Substitutions in a minibinder against a Pseudomonas FCP1 homology domain-containing protein

The target is an FCP1 homology domain-containing protein from Pseudomonas, possibly just one domain of it.

Target sequence: MIIFLDIDGVLHPLFPRRDRPPSESEPLAYLPRFSAVLRDFPSTKVVISSTWRVRRTLDELRSLFPQDLQSQIIGATPSFPDSRRPGGREAEAMSWLDSHPEHKSWIALDDCAVCWFSMSKLIFCNDGFRSEEDAQLRCALSYELLDS

Starting binder sequence: NLDFLKKFQKKMIEAVKKMKTPSQRKQLIKIAEHMLNYLEVLEKKEDDYDEDELKFLKEKQDFFKNILEKLRSQ

A model of the two together, with the target as the first chain:
């Protein structure tokens, strides 16, 4: 299973929020929660679909994660000019999958719903990977395990 | 998405029938626990569902609770 992972609005809110504890507005504040999912599903792989990949190497993106999880971060999607337009991130993700035919099953974790056409594959993040998004992701990854 | 829950239930029934090892049983227990946790999240959003949909969610909760109890008693 591939997770196409956004960062801004997923691993932290887009902007500081007064309706949440201040600690949840820190950079990568939700990374510990997402990391716990990766530890519980070690066969799951991550491909970065965030704008963070535009100016960073894969090794730099991996270094954002706990050291024991860095081998699960296997790539980044290509950067197209229309990434934020309807279906734009899905087009980048499909291009990555076309280059990696050994990977067929995927989901997206993103706060940009318009960027994806395959709504059944999108786990929409309401400005952060919180307990509701966590439960949905674990359920989707568990469904994949039933197919194996 | 209610279609996903139907598909998940069908896959779970098939997986329980094919289960042969204690390791497979432990995996199915964890899978049932994840589904029940997700169903609790959906139930908290009860204002998003009509009466038939809420009944459907309750039936799925009962199914996975029963499966979990059965798996844990083995």

All structures and binding effects here are computed predictions, not experimental findings.

The first mutant combines F4L and F8Y in the binder's helix 1 with Y38H in helix 2. Predicted binding is greatly reduced. In the starting design, F4 and F8 share target C139 and Y143, F8 also reaches target S142 and L146, and Y38 lies against target Q136 and C139. The mutant has no reliable pose, but a smaller side chain and added polarity may suit this largely nonpolar patch poorly.

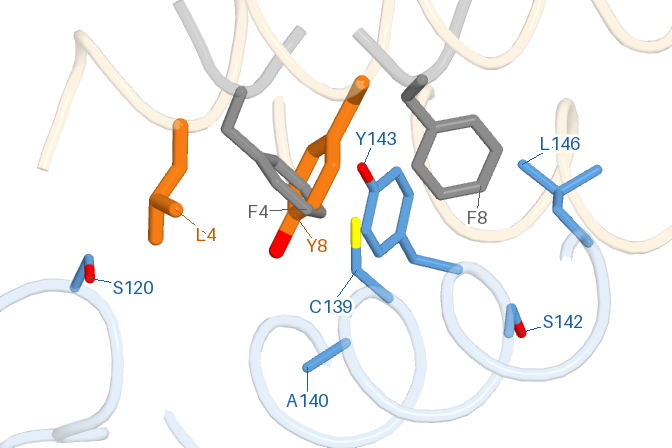
F8Y and F4L near target C139, S142, Y143 and L146, with old side chains gray, new ones orange and target residues blue. Each close-up shows one of several predicted models, with close polar atoms joined by dashes; some don't hold up in repeat predictions, and the text doesn't count them.

M12F in helix 1, Y38F in helix 2 and K45H in the following loop together improve predicted binding. F12 keeps methionine's contact with target L146, and F38 covers target Q136 and C139 without tyrosine's hydroxyl. H45 replaces a salt bridge to target E132 with a hydrogen bond and packing, while binder H34 loses touch with target S142. Better nonpolar packing may contribute, though no substitution is tested alone. This mutant becomes the parent sequence.

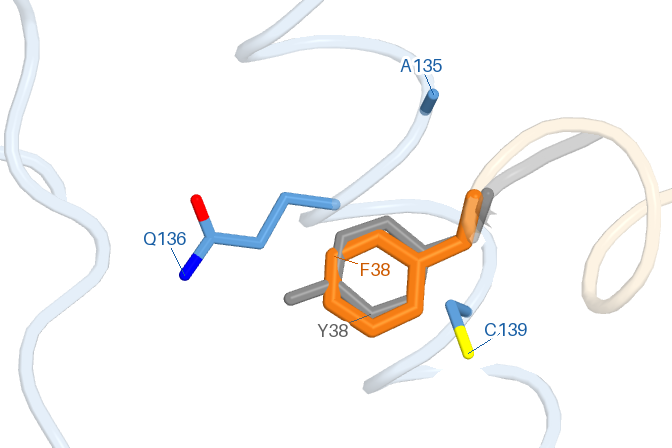
Y38F beside target A135, Q136 and C139.

With F12N in helix 1 and Q27E and M35Q in helix 2, predicted binding is sharply reduced, and no dependable pose emerges. In the parent sequence, F12 meets target L146, M35 meets target C139, and Q27 only grazes target L145. Polar amides are probably poor replacements for the two hydrophobic side chains.

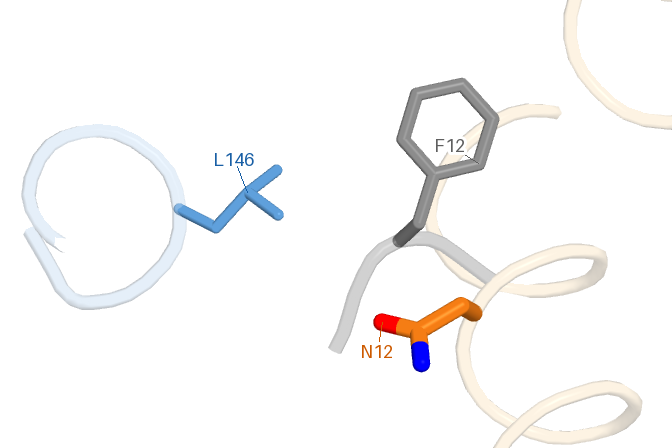
F12N near target L146, overlaid on the parent's pose.

Pairing F8L with K11R, both in helix 1, reduces predicted binding. Of phenylalanine's four target partners, L8 retains only Y143. R11 preserves lysine's packing and its salt bridge to target D147, and adds a hydrogen bond to the backbone of target Y143. That extra bond apparently cannot make up for the missing ring.

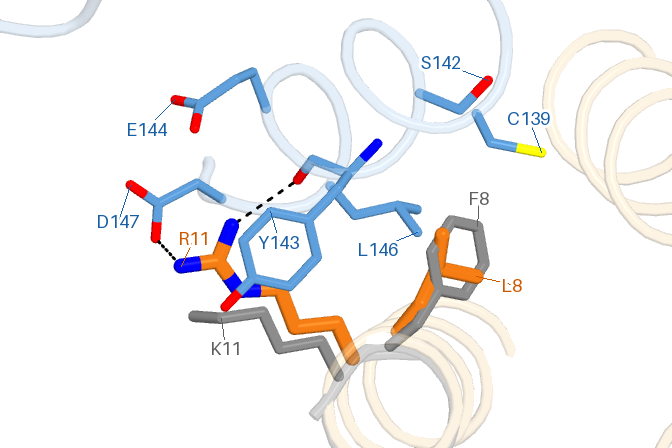
K11R and F8L beside target C139, S142, Y143, L146 and D147.

The helix 1 substitutions K11F and A15I leave predicted binding much reduced. Phenylalanine cannot form K11's salt bridge to target D147, and isoleucine adds bulk where A15 just brushes target L146. Either could matter, but the modelled pose is too uncertain to tell.

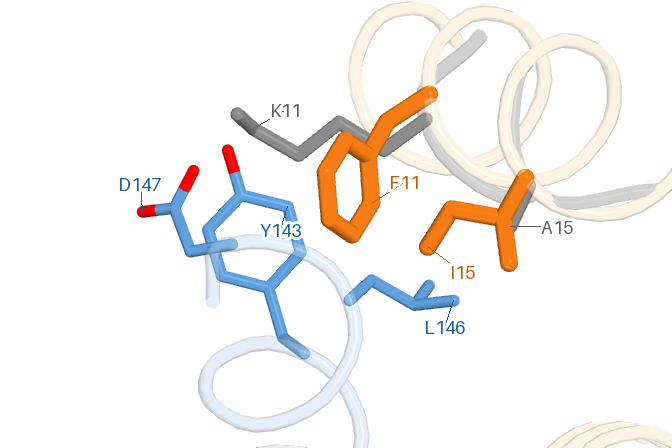
K11F and A15I near target Y143, L146 and D147, overlaid on the parent's pose.

For A15M in helix 1 with F38R in helix 2, predicted binding is strongly reduced. The mutant cannot be placed with confidence. Arginine brings a charge where F38 rested on uncharged target Q136 and C139, a likely mismatch, and methionine may crowd the space near target L146.

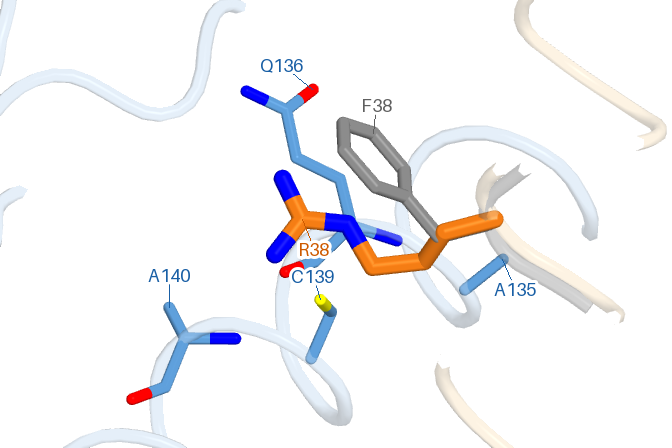
F38R near target A135, Q136, C139 and A140, overlaid on the parent's pose.

F4M and F8L, one turn apart in helix 1, greatly reduce predicted binding. M4 keeps target C139 but loses Y143, while L8 keeps target Y143 and L146 but loses C139 and S142. Binder H34 gains a contact with target F41. Both replacements are hydrophobic, which suggests that the size and flat shape of the rings matter too.

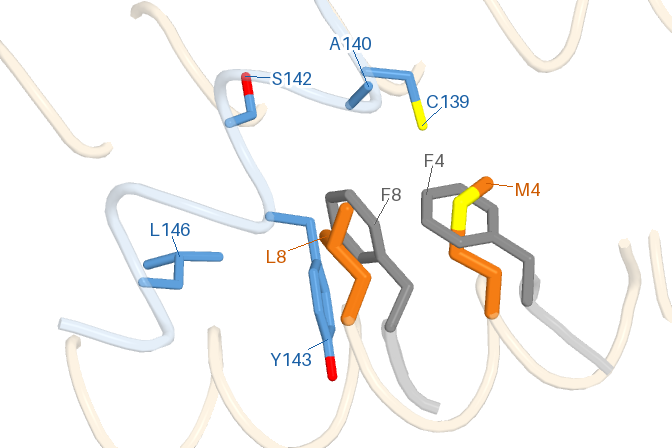
F8L and F4M beside target C139, S142, Y143 and L146.

Predicted binding is heavily reduced when K7L in helix 1 accompanies V41N in helix 2. L7 still lies against target Y143, and N41 adds target A135 to valine's contact with E132, although binder M35 comes away from target C139. These modest changes do not readily explain so large an effect.

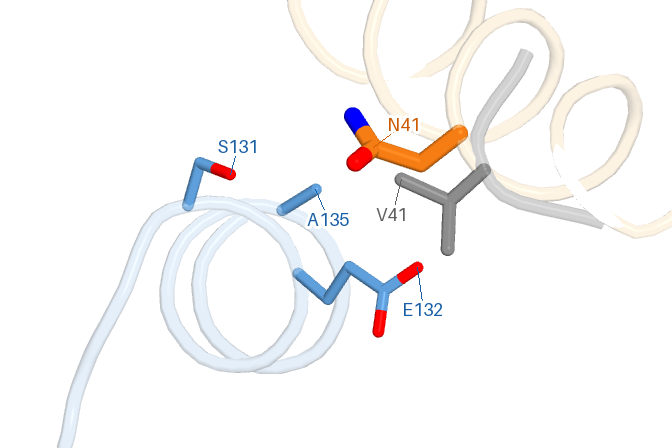
V41N beside target S131, E132 and A135.

A mutant carrying F4A and F8P in helix 1 and M35V in helix 2 shows greatly reduced predicted binding. A4 makes no lasting contact, P8 touches only target Y143, and binder K7 and K11 both lose that tyrosine. V35 adds target Y143 to C139, and binder H34 and F38 gain target S142 and A135, respectively. Removing both rings probably outweighs these gains, and proline may also distort the helix.

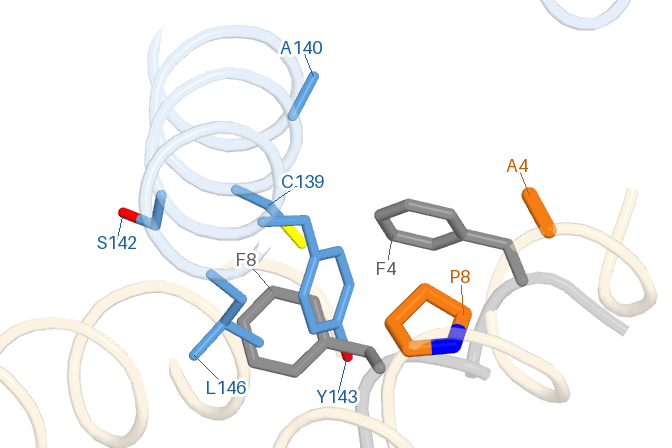
F8P and F4A beside target C139, S142, Y143 and L146.

F12Y and A15S in helix 1 leave predicted binding essentially unchanged. Y12 sits on target L146 as phenylalanine did. S15 forms a hydrogen bond to the backbone of target D147, and binder K11 forms one to the backbone of target Y143. Such bonds may do little more than replace bonds to water. The parent sequence is retained.

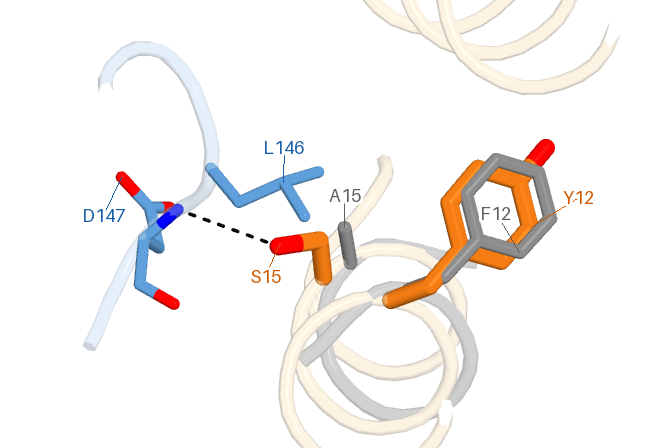
F12Y and A15S beside target L146 and D147.

With H34N in helix 2 and L57I in helix 3, predicted binding is improved. N34 keeps histidine's contact with target R138 and adds a hydrogen bond to target S142, whose hydroxyl suits a short amide. Position 57 has no stable target contact before or after. The new bond is the more visible explanation, but an effect of I57 on the binder's fold cannot be excluded. Both substitutions enter the parent sequence.

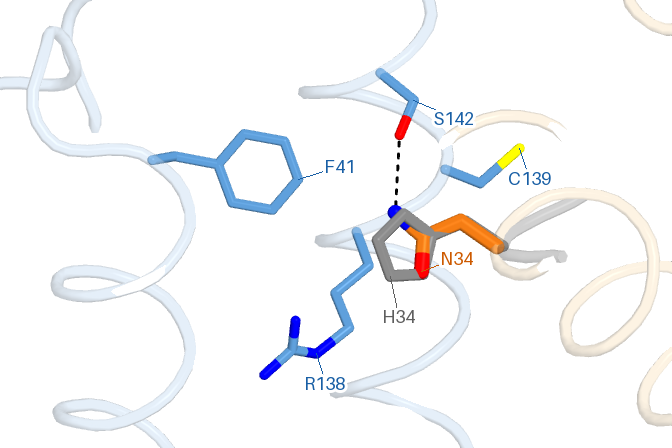
H34N beside target F41, R138, C139 and S142.

Combining A15F in helix 1 with N34Q and F38N in helix 2 reduces predicted binding severely, leaving no trustworthy pose. Glutamine may be too long to reproduce N34's bond to target S142. The mutant also removes the ring over target Q136 and C139 and adds bulk near target L146, so the cause remains open.

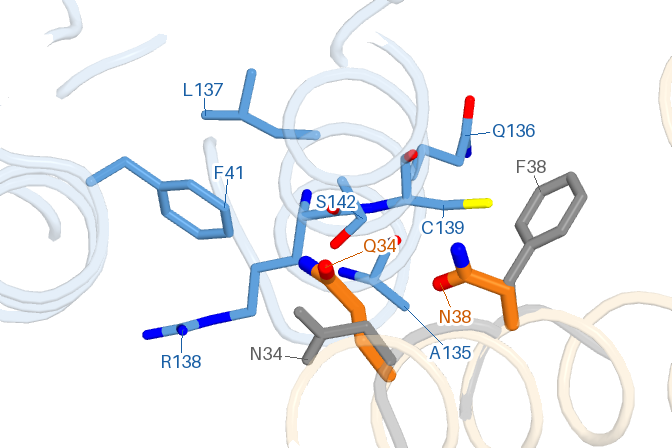
N34Q and F38N near target Q136, R138, C139 and S142, overlaid on the parent's pose.

F8W in helix 1 and V41R in helix 2 give sharply reduced predicted binding. The binder shifts, and W8 lands on a different patch, target P86, V114, F117 and M119, with hydrogen bonds to the backbone of target A113, V114 and W116. R41 loses valine's contact with target E132, and binder F4 and K7 lose their original partners. Tryptophan may be too large for the site that F8 fills.

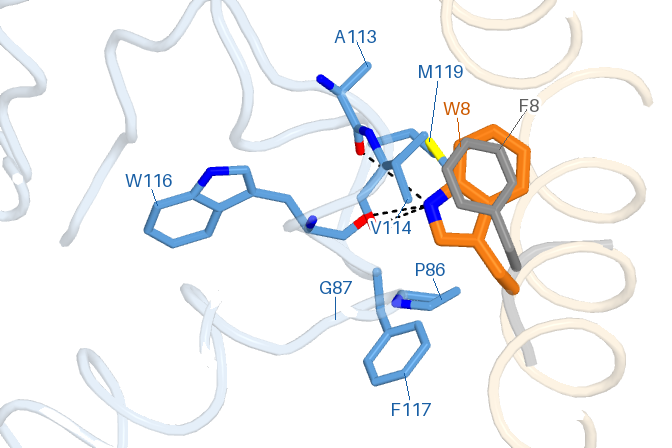
F8W among target P86, V114, F117 and M119, with the old binder overlaid on the new pose.

Predicted binding is much reduced by F8M and F12S in helix 1 together with V41I in helix 2. The pose moves here too. M8 keeps only target Y143, to which its backbone also hydrogen bonds, and S12 trades packing on target L146 for a bond to that same tyrosine. I41 touches target S131 as well as E132. Binder F4 and K7 leave target Y143, and K11 leaves target L146, suggesting that the rings at positions 8 and 12 help hold helix 1 in register.

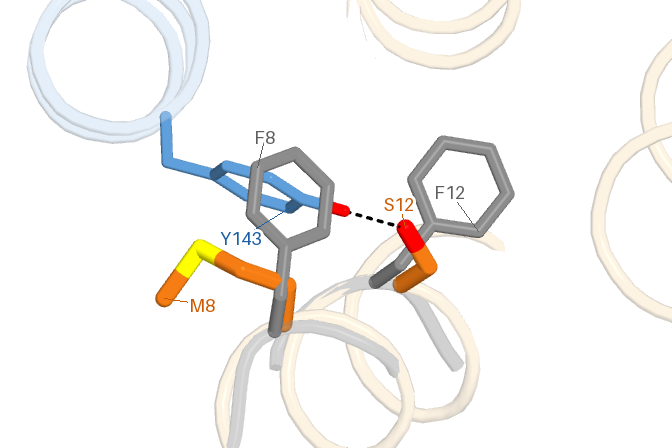
F8M and F12S near target Y143, with the old binder overlaid on the new pose.

K10E, F38N and R72K, one in each helix, reduce predicted binding. Positions 10 and 72 have no consistent target contact in either form. N38 still touches target C139 but no longer reaches Q136, so the loss of the ring is the likeliest cause, though indirect effects of the other two are possible.

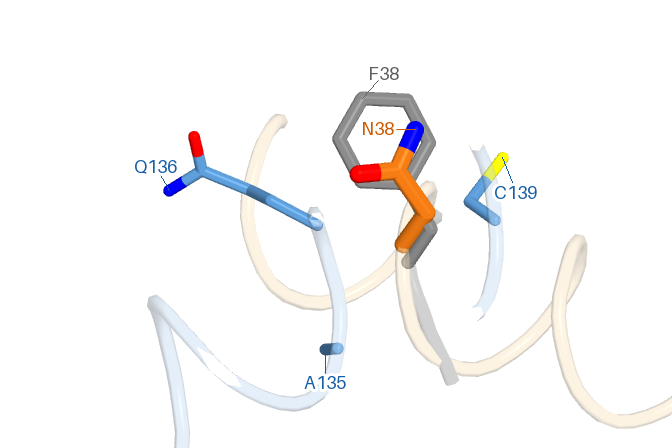
F38N beside target A135, Q136 and C139.

When K7H and F8R in helix 1 join F38E in helix 2, predicted binding is greatly reduced. No convincing pose is found. Charges now replace both rings that flanked target C139, and burying them would probably be costly. The effect of histidine where K7 met target Y143 cannot be separated out.

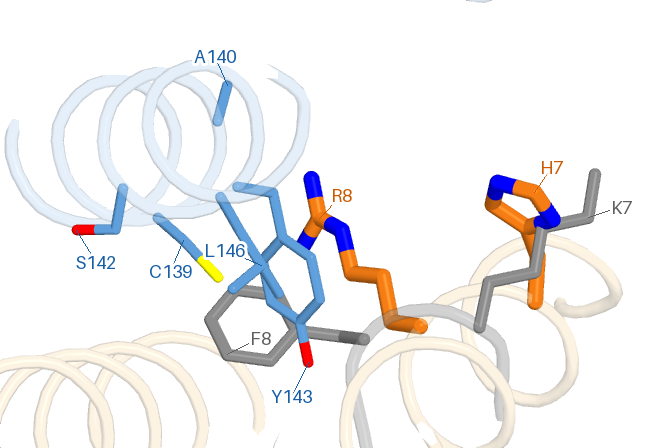
F8R and K7H near target C139, S142, Y143 and L146.

F8L and K11Q in helix 1, with M35L in helix 2, strongly reduce predicted binding. L8 again holds only target Y143. Q11 hydrogen bonds to target D147 but gives up lysine's packing on Y143 and L146, while L35 preserves the contact with target C139. Thinner packing along helix 1 plausibly accounts for the result.

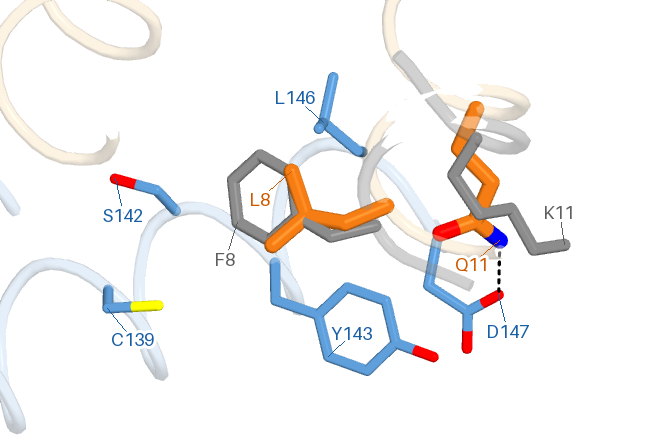
F8L and K11Q beside target C139, S142, Y143, L146 and D147.

The best design carries M12F, H34N, Y38F, K45H and L57I. It has a confidently modelled interface and improved predicted binding relative to the start.

Final binder sequence: NLDFLKKFQKKFIEAVKKMKTPSQRKQLIKIAENMLNFLEVLEKHEDDYDEDELKFIKEKQDFFKNILEKLRSQ

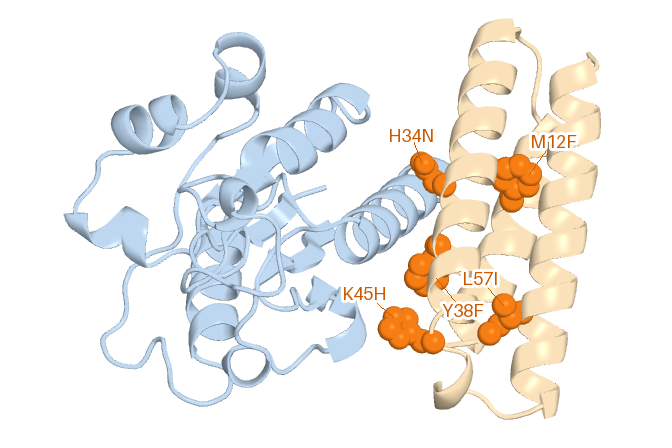
The final complex, with the target pale blue, the binder pale orange and side chains that differ from the start as orange spheres.

The predictions favor a binder that covers target C139, S142, Y143 and L146 with phenylalanines at positions 4 and 8, supported by hydrophobic I31 and M35. Every mutant that replaces F8 fares worse, although each has other substitutions too. The models also favor phenylalanine at 38 over target Q136 and C139, and phenylalanine or tyrosine at 12 against target L146. Around this core, the preferred design has long lysine side chains at 7 and 11 along target Y143, a short amide at 34 bonding to target S142, and V41 and H45 against target E132.

The predictions argue against smaller, charged or oversized replacements for the central rings, and against bulk at position 15, where only alanine and serine appear in well-performing designs. They give no support to trading aromatic packing for extra hydrogen bonds.